Client: The target is Universal stress protein F from Alphaproteobacteria, with this sequence: MYKKILVPMALDHGISPHTLEIAKALSAEGAEIVALHVYEMPQGSVSAYLDKDVVAEGFRAARTLLREKVSGLEGVQAEIVKGHTARTVIDFATQNKFDCIVIGSHEPGVSDYFLGSTASRVVRHAPCAVHVHRGL
The starting minibinder is: HESPAERELIRLLKRLAAVTPEDWEEIKRYEENGGDGSGDEEVRNKYIAFKELNEEMKAFFARNQQ

Predicted complex (target, then binder):
């Protein structure tokens, strides 16, 4: 069983009950489950071309929303990090010594899985076990 | 279920995230040239959409700070 499980999540979908069930089933007693949202920003001189307050308010609002979506989930912590989604998930898992990444299915009503996306890159490059569930 | 404000926030954040590094560089160059008519309508449209996004986000946070 895993002791530290990372669950990447989007703000519009959250963590499905099924994904959470899987993460809890894979976890050892007292395991940490961390929901991670990656806040994607253009690199470079963002302040030159966006109002700095808009960027900062966007990050704070995303963090607040993430915490709200996670607050009803027993045993789940929320984290938000700036970066590119797949790379950031991999780096966060490495730096914080996660032993499993659980990747859930796509949003309801959409049949395609975005190939060459986050899941594909995470499976190929993760520093730890990766559990991919496809829903249903 | 999401509130209307929550849905609008997510919509705005998705539009911001959709700006690729390449789009960002094009927008930066366009603005550095004074936003002149280089003749590249696609880049001008990206620039306009980006400035609109910035204003929409500013307005959203102003409404939701009260």
């Amino acid at each position: 069983m895993y002791k530290k499980i990372l669950v990447p999540m989007a703000l519009d979908h959250g963590i499905s009950p099924h994904t959470l069930e899987i993460a809890k089933a894979l976890s050892a007693e007292g395991a940490e489950i961390v929901a991670l949202h990656v806040y994607e920003m253009p690199q470079g001189s963002v302040s030159a071309y966006l109002d700095k307050d808009v960027v900062a308010e966007g990050f704070r609002a995303a963090r607040t929303l993430l915490r709200e979506k996670v607050s009803g989930l027993e045993g789940v912590q929320a984290e938000i990090v700036k970066g590119h989604t797949a790379r950031t998930v991999i780096d966060f898992a490495t730096q914080n010594k996660f032993d499993c990444i659980v990747i859930g299915s796509h949003e309801p009503g959409v049949s395609d899985y975005f190939l060459g996306s986050t899941a594909s890159r995470v499976v190929r490059h993760a520093p730890c076990a990766v559990h991919v569930h496809r829903g249903l | 279920h999401e509130s209307p404000a929550e849905r609008e926030l997510i919509r705005l954040l998705k539009r911001l995230a959709a700006v690729t590094p390449e789009d960002w560089e094009e927008i930066k160059r366009y603005e550095e040239n004074g936003g002149d008519g280089s003749g590249d309508e696609e880049v001008r449209n990206k620039y306009i959409a980006f400035k609109e996004l910035n204003e929409e986000m500013k307005a959203f946070f102003a409404r939701n700070q009260q």
How does it sit?

Consultant: Its first helix lays L9, I10, L13 and L16 across a largely nonpolar surface that includes the target's L11, Y39, M41, A61 and L65. W24, on the second helix, covers the target's P42, V46 and L50, while the third helix follows target residues Y49 to A61. All structures and outcomes here are computed, so experiments might show different binding.

Client: What does L13Y do in the first round?

Consultant: It is expected to hurt. Leucine nestles against the target's Y39, G58 and A62, whereas tyrosine leaves the binder without a reliable placement. The site probably lacks room for the ring.

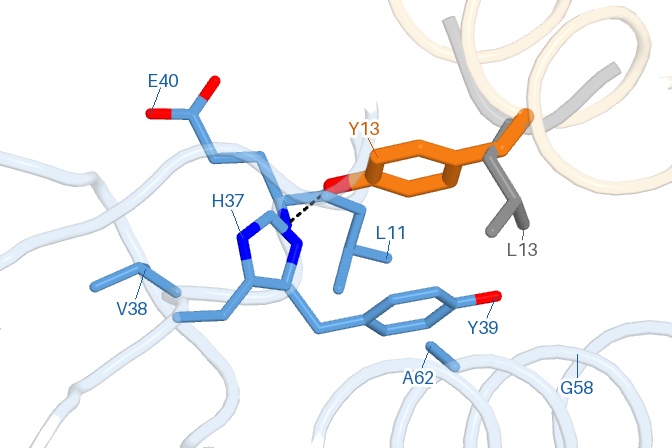
L13Y near target Y39, G58 and A62, with the old side chain gray, the new one orange and target residues blue. Only one of the repeated predictions is pictured each time, with dashes for its possible hydrogen bonds; the description keeps to bonds found in a majority of the models.

Client: And W24Y?

Consultant: It comes out about level, so the starting design remains the template. Tyrosine keeps the target's P42 and V46 but gives up L50 and a hydrogen bond to the Q43 backbone, suggesting tryptophan is dispensable.

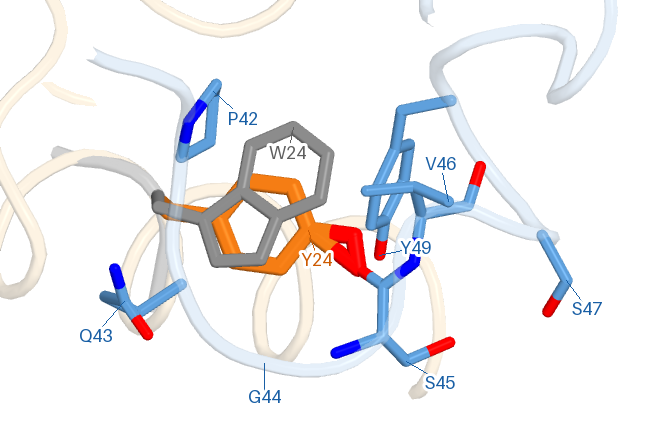
W24Y beside target P42, Q43 and V46.

Client: What about N54Y?

Consultant: That scores below the template. Asparagine, on the third helix, touches the target's L50 and hydrogen-bonds to its D51 backbone. Tyrosine yields no dependable arrangement, perhaps because its rigid ring fits poorly.

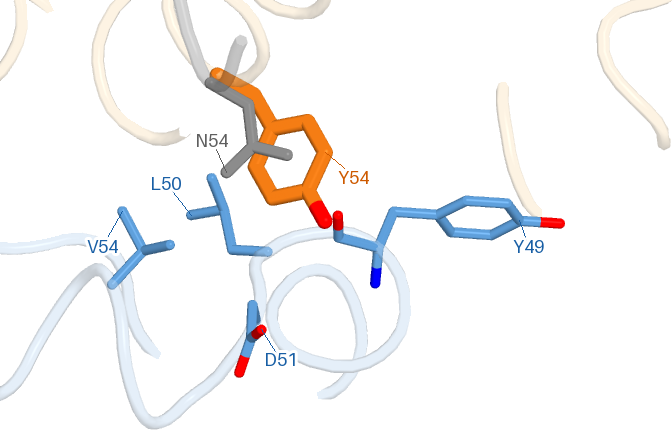
N54Y near target L50, D51 and V54.

Client: Suppose L13Y comes with L16I and M57L?

Consultant: The variant falls far behind in the prediction. Originally L16 meets the target's M41 and L50, and M57 its V54; now the docking is uncertain. L13Y is unfavorable alone, but the others' shares are unknown.

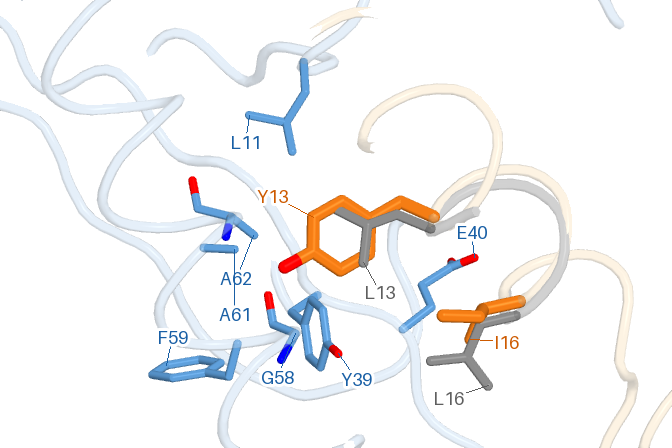
L13Y and L16I overlaid on the template's pose, near target Y39, G58 and A62.

Client: How do E6L, E31D and K58R fare?

Consultant: They are expected to hurt. The original residues touch the target's L65, Y49 and V54, respectively. Although E6L removes a negative charge near the target's E68, no clear placement emerges, and the cause is unresolved.

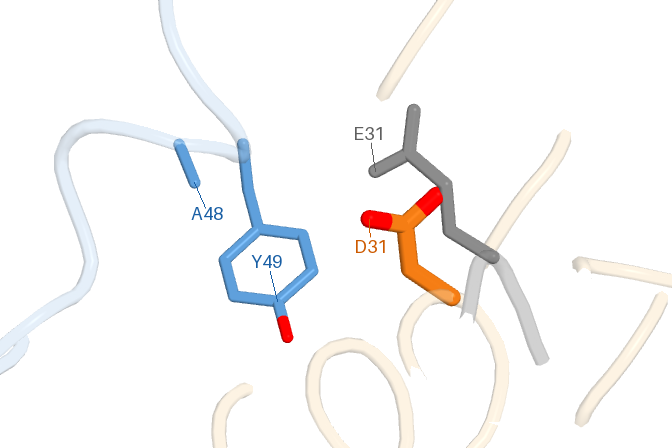
E31D beside target A48 and Y49.

Client: Take F50K, F61W and Q65M.

Consultant: Together they score far below the template. F50 lies against the target's Y49 and L50, F61 against E57, G58 and A61, and Q65 has no stable partner. Replacing both rings may disrupt the third helix's fit, though the new geometry is too uncertain to tell.

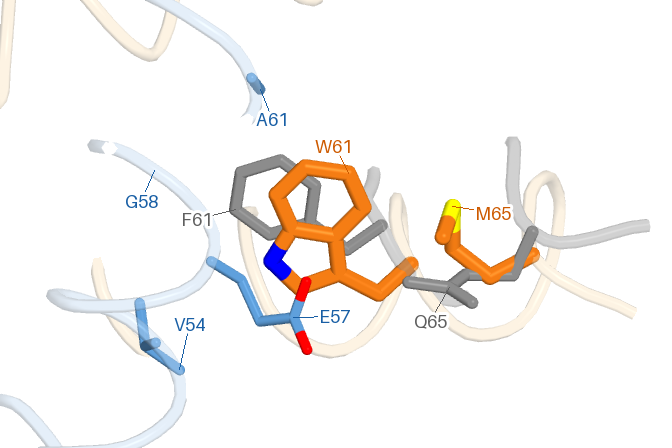
F61W and Q65M near target E57, G58 and A61.

Client: What happens with E2L, P21E and N54Q?

Consultant: This set comes out ahead in the prediction and becomes the template. E21 adds a hydrogen bond to the target's H84, where proline had no lasting contact, and Q54 keeps the bond to its D51 backbone. L2 gives up a salt bridge to the target's K69, and some packing elsewhere disappears. The H84 bond may compensate, but no substitution is isolated.

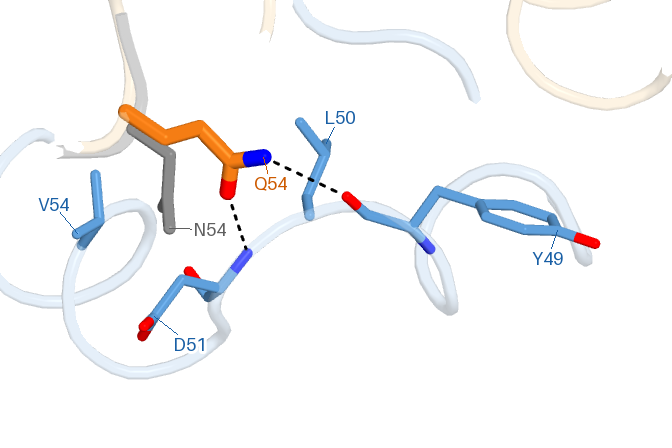
N54Q beside target L50 and D51.

Client: And L13F, E21D and E31K?

Consultant: They score below the new template, with no trustworthy docking. Phenylalanine may crowd the target's Y39, and the shorter aspartate may miss its H84. E31 only grazes the target's Y49, so there is little contact to lose there.

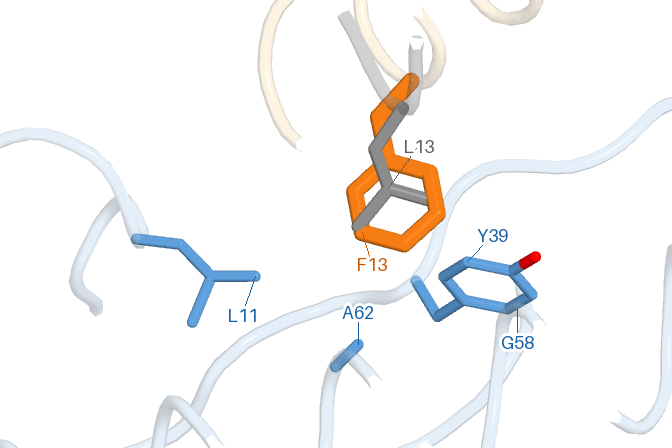
L13F among target Y39, G58 and A62.

Client: What does W24M do?

Consultant: It is expected to help, and is carried forward. Methionine keeps the target's P42 and V46 and trades L50 for Y49, while the binder's V19 and E25 gain contacts with P42 and V46, respectively. A flexible nonpolar chain seems to settle here better than either ring.

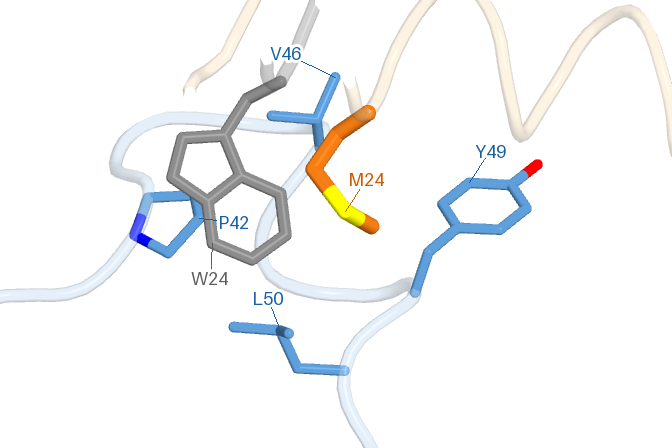
M24 replacing W24 among target P42, V46, Y49 and L50.

Client: How about E21H with F61K?

Consultant: The pair lands far behind in the prediction, without a credible placement. In the template, E21 hydrogen-bonds to the target's Q43 backbone and touches V46, and F61 covers its E57 and G58. Disturbing either anchor could be responsible.

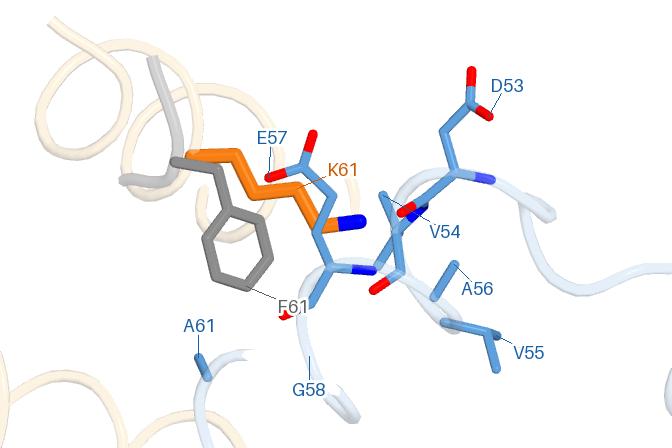
F61K overlaid on the template's pose, near target E57, G58 and A61.

Client: And L13Y with F50M?

Consultant: That is expected to hurt badly. L13's fit against the target's Y39, G58 and A62 and F50's against its L50 give way to an ill-defined complex. Crowding at position 13 is again plausible, while F50M's role is unclear.

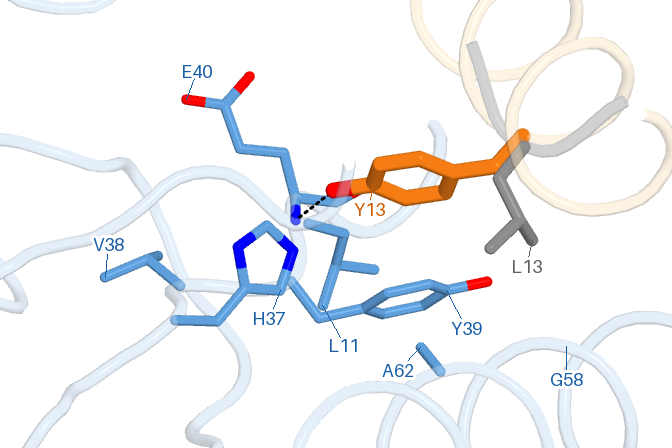
L13Y near target Y39, G58 and A62.

Client: What of V19I and Q65P?

Consultant: They score above the template and both stay. Loop residue 19 still meets the target's P42, now with a larger side chain, and position 65 remains unengaged. The binder's L16 gains the target's M41, while F61 and Q66 gain its A61, so the benefit may be indirect.

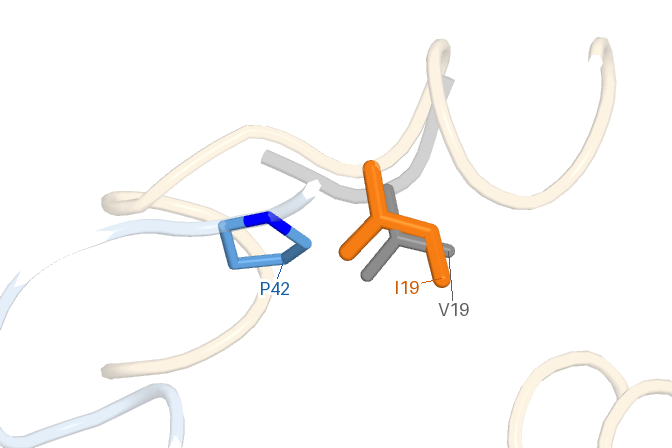
V19I beside target P42.

Client: Consider H1K, E21K and F61Y.

Consultant: These come out far behind in the prediction. K21 merely brushes the target's V46, losing glutamate's hydrogen bonds to the Q43 backbone and H84. Y61 bonds to the target's V54 and G58 backbone but leaves A61, and position 1 still skims its K69. Nearby binder residues L16, M24 and E25 also lose contacts, so I suspect E21K, without proof.

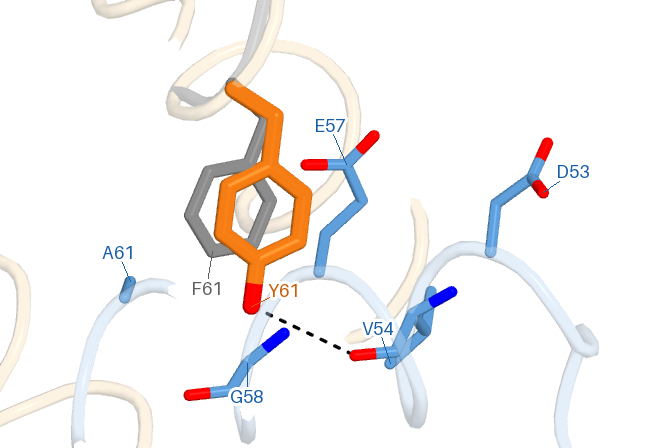
F61Y near target V54, E57, G58 and A61.

Client: What about L16M, E32V and F50Q?

Consultant: They are expected to hurt. L16 rests on the target's Y39, M41 and L50, but methionine only grazes P42. Q50 loses the target's Y49 and L50, and V32 a faint contact with Y49. The reduced nonpolar packing is a likely cause.

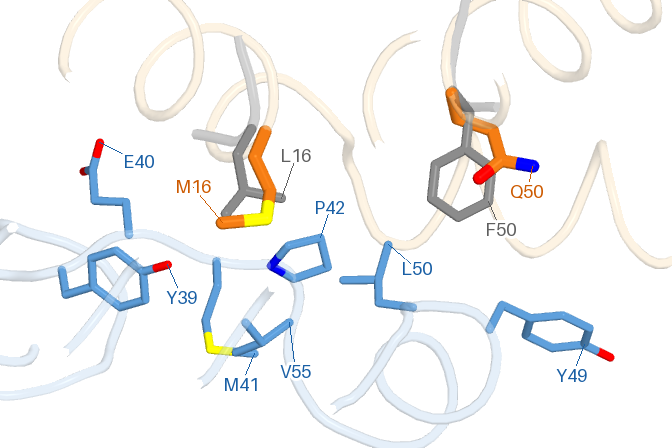
L16M and F50Q near target Y39, M41, Y49 and L50.

Client: And L9K with E32Q?

Consultant: The result scores far below the template, and its placement is unreliable. E32 hardly reaches the target's Y49, whereas L9 sits on its A61, so a charge on that nonpolar patch is the likelier problem.

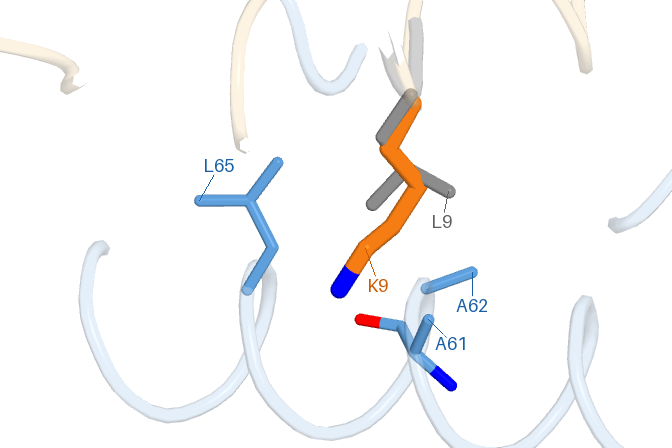
L9K overlaid on the template's pose, near target A61, A62 and L65.

Client: How do K28I, F50E and Q54M fare?

Consultant: They come out ahead in the prediction and enter the template. I28 adds the target's V46 to lysine's contact with Y49. M54 exchanges a backbone hydrogen bond for packing against the target's L50, D51 and V54, and E50 keeps only its L50. Broader nonpolar coverage plausibly outweighs the lost ring, though the substitutions share the credit.

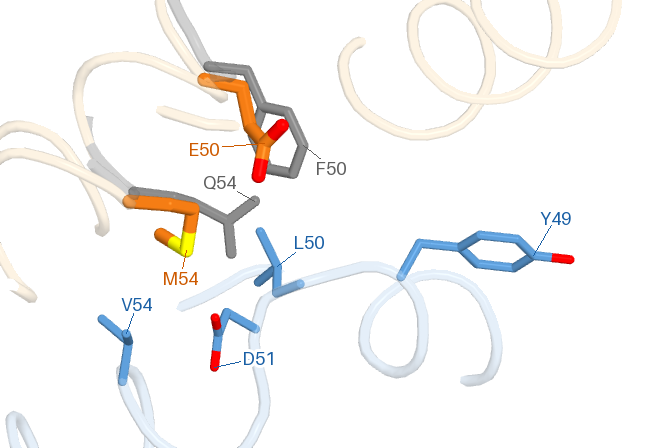
Q54M and F50E near target Y49, L50, D51 and V54.

Client: What about K14Y and A17N?

Consultant: They are expected to hurt greatly, and no convincing complex forms. Tyrosine cannot reproduce K14's salt bridge to the target's D12, and asparagine may be too large where A17 meets its E40.

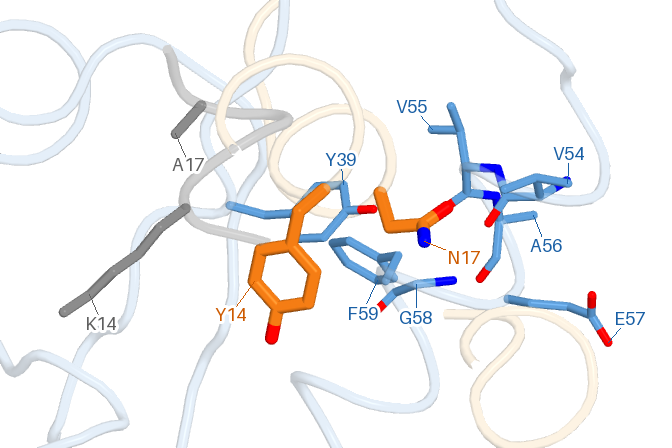
A17N and K14Y overlaid on the template's pose, with target Y39 and V54 through F59.

Client: Which design is best overall?

Consultant: The one carrying E2L, V19I, P21E, W24M, K28I, F50E, N54M and Q65P. It scores far above the start, with a confidently predicted interface. Its sequence is: HLSPAERELIRLLKRLAAITEEDMEEIIRYEENGGDGSGDEEVRNKYIAEKELMEEMKAFFARNPQ

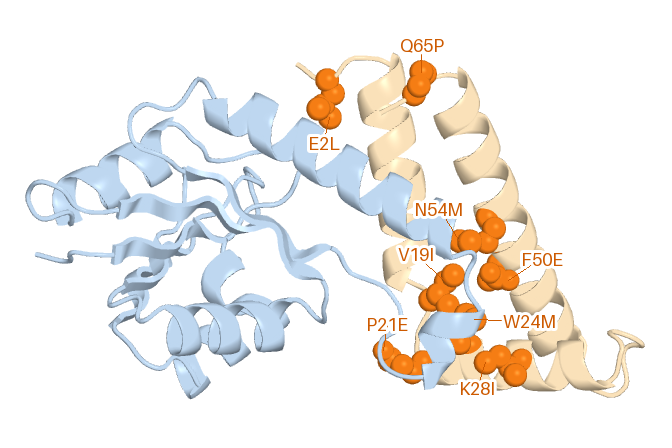
The final complex, with the target pale blue, the binder pale orange and side chains that differ from the start as orange spheres.

Client: So what does this target want from a binder?

Consultant: The predictions favor aliphatic side chains at binder positions 9, 10, 13 and 16, covering the target's L11, Y39, M41, A61, A62 and L65. They also favor I19, M24, I28 and M54 along the target's stretch from P42 to V54, and F61 over its G58 and A61. The preferred polar anchors are K14, paired with the target's D12, and E21, bonded to its Q43 backbone and H84. Position 50 need not be aromatic.

The clearest thing to avoid is tyrosine at binder position 13 or 54. Lysine at 9, a larger residue at 17, and replacing K14, L16, E21 or F61 also look unfavorable, though that evidence comes only from combined substitutions.